Side-chain changes in a minibinder against a YbaB/EbfC family protein

The target, a YbaB/EbfC DNA-binding family protein from Actinoplanes: MTETTDRAADQALRNDLANVYGRYEELRSGVDELQRSLATMQVSATSPDGLVRATVNADGDLVDLRLDQQACREWNVETLARVIVETVQHASAGKHRQVEQLVTTHRPPDETA

The starting binder, a 79-residue minibinder: SELYEEVEFIVEAAFEAAELTGNKKFALRALASFAREEELFEIVLEIVKEKYPEYYNDFIEMFKKLFPDEYEKYKKYVN

The site was a largely nonpolar surface formed by the target's strand residues V63, D64, L65 and L67, helical residues between Q69 and V88, and nearby loops. The binder's first helix lay against target C72, V77, L80, A81 and V85, and its E6 hydrogen-bonded to target Q69. Its second helix covered target I84, V88 and the strand.

All structures and effects described here came from a prediction model, and real binding may differ. Each design was compared with its parent sequence, the best one up to that point. Every change was in the binder.

In the A30V design, predicted binding was far stronger than in the parent sequence. The alanine, in the second helix, had only grazed target L62 and L65, whereas valine rested against L62 and I84. Its two extra methyl groups probably filled a hydrophobic gap that alanine left open. A30V was carried forward.

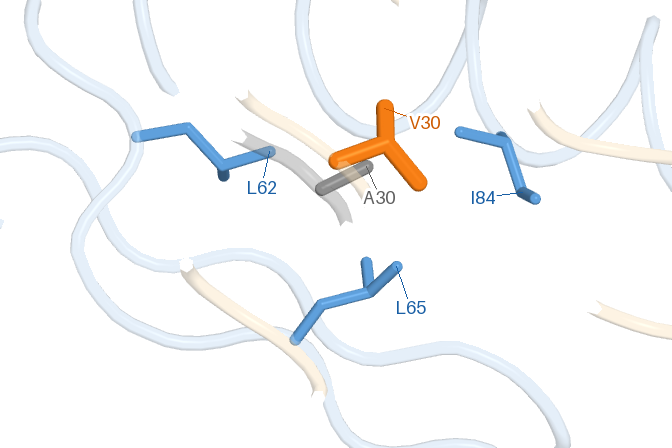
A30V with target L62, L65 and I84, showing the old side chain in gray, the new one in orange and target residues in blue. Each close-up shows one of several predicted models, with close polar atoms joined by dashes; only those that persist from model to model count as bonds in the text.

One would expect the E5D design to bind about as tightly as its parent. Neither side chain at this first-helix position made lasting contact with the target, and the change preserved the negative charge. It was not kept.

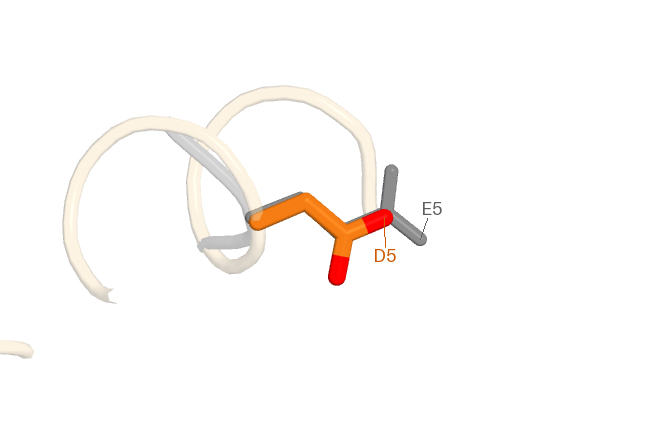
E5D, with no target residue near enough to be drawn.

R36V was modeled next, and it appeared to impair binding severely. The arginine, in the second helix, had hydrogen-bonded to the backbone of target V63. Valine is short and has no side-chain hydrogen-bond donor, and it made no stable contact. Losing that bond plausibly contributed, and the arginine was retained.

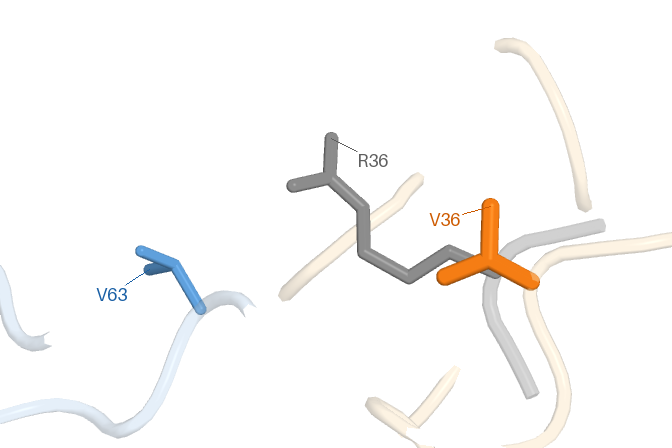
R36V with target V63.

The binder was then altered by T21V, S33V and Y55H together, and its predicted grip tightened. Valine at 21 touched target V85 as threonine had, but with a methyl in place of a hydroxyl. Serine at 33 had lain against target L62, V63 and D64, with a backbone-to-backbone hydrogen bond to L65. Valine lost that bond but nestled against all four residues. Position 55, in the fourth helix, had no persistent target contact with either side chain.

Elsewhere, binder R29 came to lie against target D61 and L62 and hydrogen-bonded to the L62 backbone. Binder F26 lost contact with target V85, and binder L66 with target D61. The R36 hydrogen bond also disappeared, so that bond was dispensable in this setting and may not fully explain the R36V result. Better nonpolar packing was a reasonable explanation for the gain, but no single change could be credited. All three entered the parent sequence.

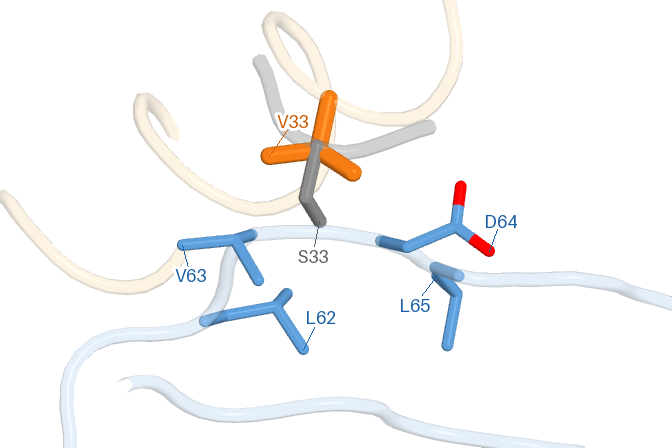
S33V with target L62, V63, D64 and L65.

In the L20K design, predicted binding was about as strong as in the parent. Leucine, in the first helix, had touched target A81, R82 and V85. Lysine kept the first two, lost V85 and formed a salt bridge with target E78. Binder A13 and E16 also picked up target A81 and V77, respectively. The gains may simply have offset the lost hydrophobic contact, and leucine stayed.

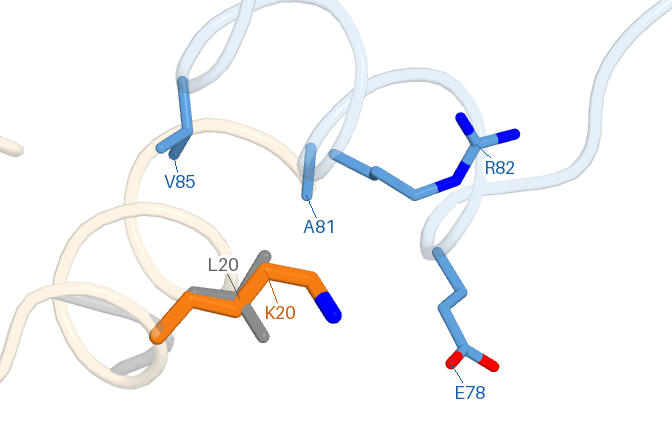
L20K with target E78, A81, R82 and V85.

The E12D design would be expected to hold the target about as well as its parent. The shorter acid still leaned on target V77 from the first helix. Binder F9 gained contact with target W75, and binder A13 with target A81, without evident benefit. The change was set aside.

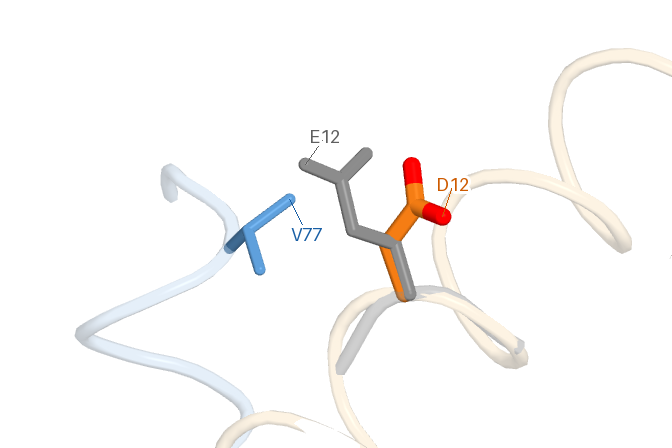
E12D with target V77.

Modeling K25N, F34I and E37D together appeared to leave binding unaffected. Position 25, in the second helix, and position 37, in a loop, had no regular target contact before or after. At 34, phenylalanine had lain on target L67, while isoleucine lay on L65. One hydrophobic contact seemed to stand in for another, although F34I was never tried alone. None was kept.

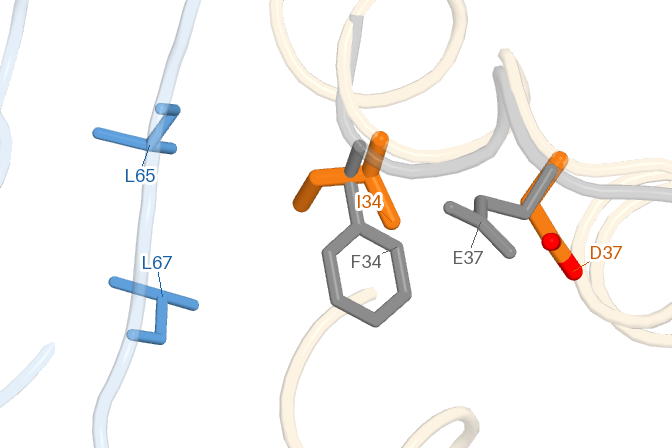
F34I and E37D with target L65 and L67.

With E16V, the binder's predicted grip stayed much as it was. Both side chains touched target A81 from the first helix. Removing a negative charge near target E78 might have seemed useful, but no advantage emerged, and the parent remained.

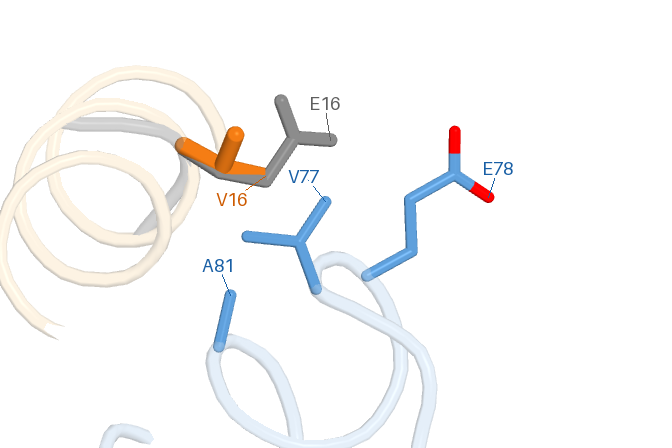
E16V with target V77, E78 and A81.

In the L28Y design, computed binding roughly matched that of the parent. Neither residue at this second-helix position engaged the target consistently. The neighboring binder R29 formed a salt bridge with target D61, to no clear effect, and the change was dropped.

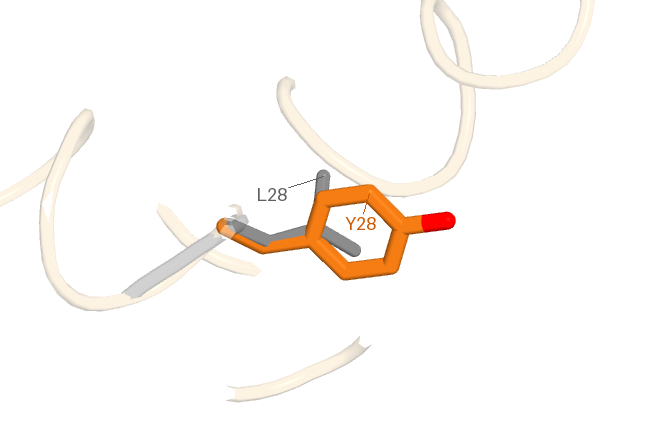
L28Y, with no target residue within drawing distance.

One would expect the V21F design to bind more weakly than its parent. Valine, in the first helix, had sat against target V85, and phenylalanine touched both V85 and Q89. The added contact did not explain the loss. Perhaps the ring was too bulky for a place that had accommodated the smaller, beta-branched threonine and valine. Valine stayed.

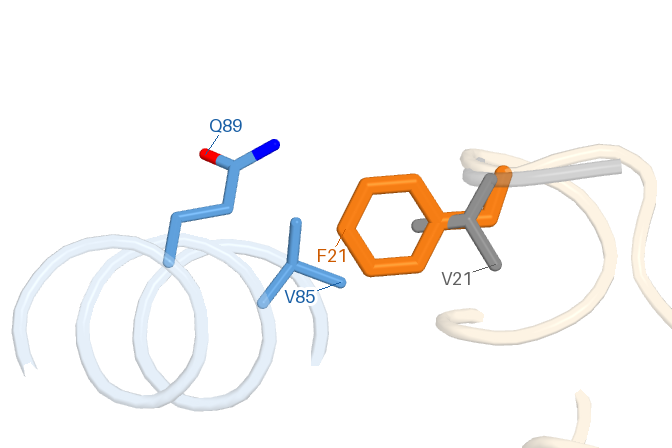
V21F with target V85 and Q89.

E5D was modeled again, now in the newer parent, and appeared to make no real difference to binding. As before, neither acid held a contact with the target, and the change was not adopted.

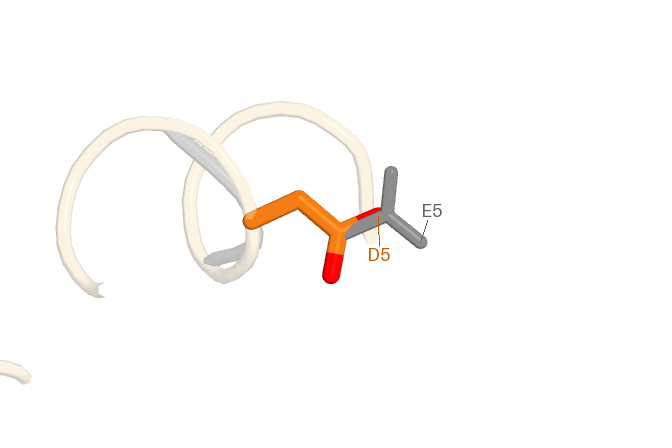
E5D in the newer parent, with no target residue close enough to show.

The binder was next altered by E16R, L20R and V30Q, and its predicted grip loosened. Arginine at 16 exchanged target A81 for V77 and E78, forming a salt bridge with E78. Arginine at 20 kept leucine's contacts with target A81, R82 and V85, but brought a positive charge close to R82. Glutamine at 30 pressed against target L62, L65 and I84, which valine touched only lightly in this parent.

Charge repulsion and a polar amide among hydrophobic residues were both plausible costs. The three effects could not be separated, and lysine at 20 had been tolerated, so positive charge there was not necessarily harmful. All three changes were discarded.

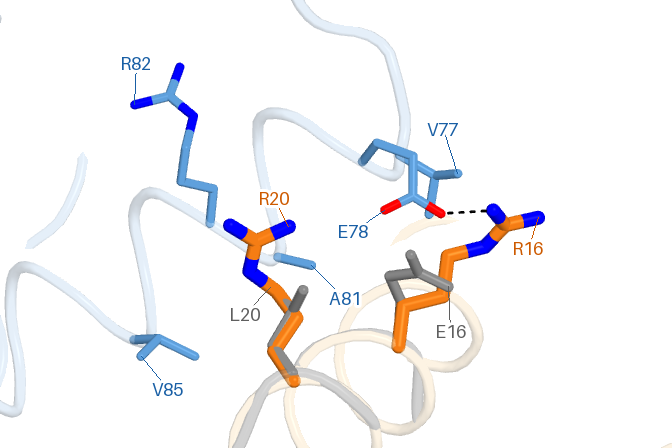
L20R and E16R with target V77, E78, A81, R82 and V85.

In the I60V design, predicted binding was about as strong as in the parent. This conservative change lay in the fourth helix, where neither side chain made sustained contact with the target. It was not carried forward.

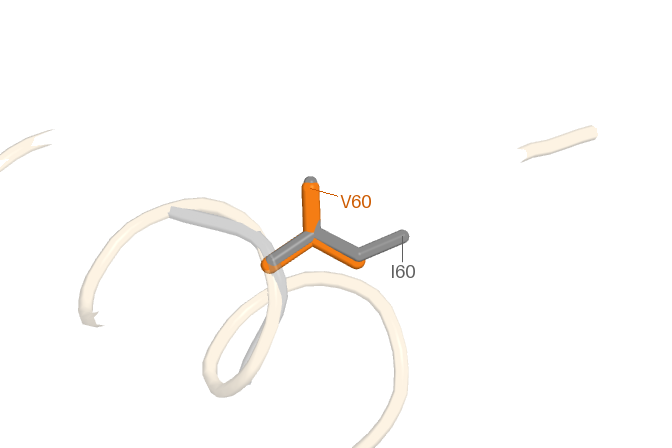
I60V, with no target residue near enough to appear.

The F9D design would be expected to bind about as tightly as its parent. Phenylalanine, in the first helix, had covered target C72, N76, V77 and L80, whereas aspartate touched only V77. Binder A13 gained target A81, and binder F26 lost target I84. The contacts did not explain why losing the ring cost so little, a reminder that a well-connected residue need not be essential. Phenylalanine remained.

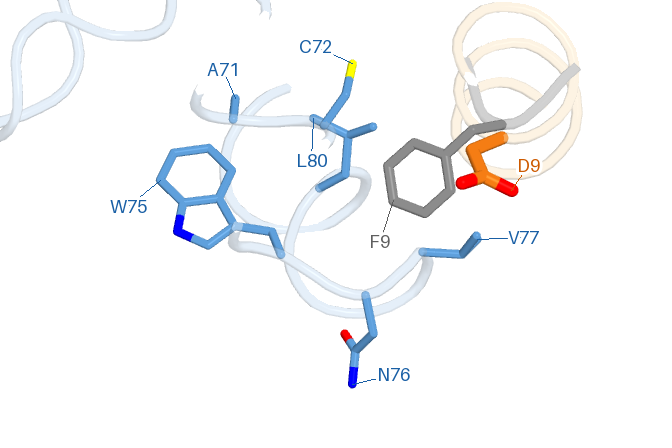
F9D with target A71, C72, W75, N76, V77 and L80.

When A17V was modeled, binding appeared essentially unchanged. Alanine, in the first helix, had touched target A81, and valine reached V85 as well. Binder E16 gained target V77, while target I84 gained contact with binder V30 and lost it with F26. The extra bulk seemed mostly to redistribute the packing, and alanine was retained.

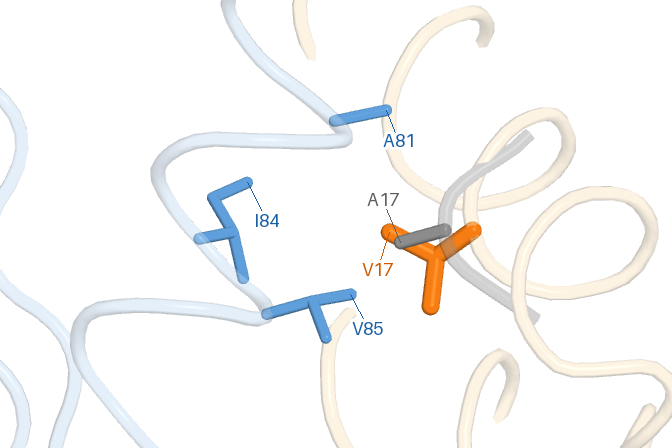
A17V with target A81, I84 and V85.

Altering the binder by E12W left its predicted grip about the same. The large indole touched only target V77, as glutamate had, and binder E16 shifted from target A81 to V77. Together with E12D, this suggested that position 12 was indifferent to size and charge. The change was not kept.

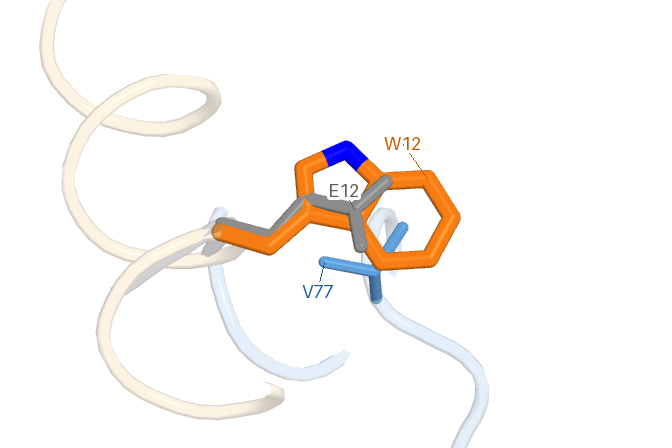
E12W with target V77.

The best design overall carried A30V, T21V, S33V and Y55H. It was predicted to bind far better than the starting binder, with a confidently modeled interface.

Its sequence: SELYEEVEFIVEAAFEAAELVGNKKFALRVLAVFAREEELFEIVLEIVKEKYPEHYNDFIEMFKKLFPDEYEKYKKYVN

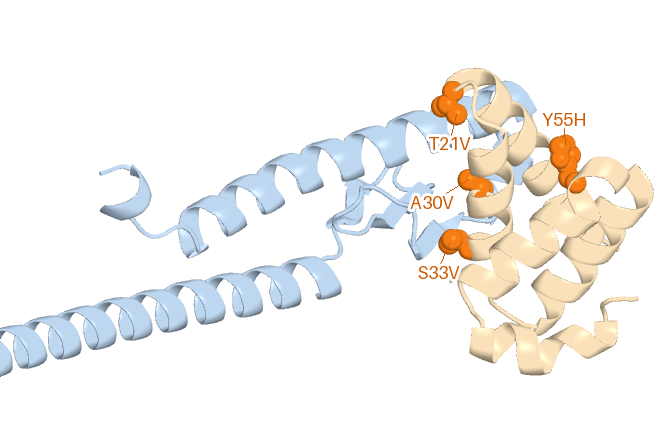
The whole final complex, with the target in pale blue, the binder in pale orange and side chains that differ from the start as orange spheres.

The predictions favored compact hydrophobic side chains against this target's nonpolar surface. The clearest case was valine at binder position 30, near target L62, L65 and I84. Valines at 21, against target V85, and at 33, along target L62 to L65, were favored as part of a group. Arginine at 36 was preferred over valine, although its hydrogen bond did not persist.

Binder E6 and R29 supplied hydrogen bonds to target Q69 and the L62 backbone, while I10, A13 and F26 supplied nonpolar contact, but none of these was varied. Positions 9, 12, 16, 17, 20 and 34 touched the target yet tolerated substitution, and new salt bridges brought no net predicted gain. The predictions argued against a bulky ring at 21, against valine at 36, and against combining arginines at 16 and 20 with a polar glutamine at 30.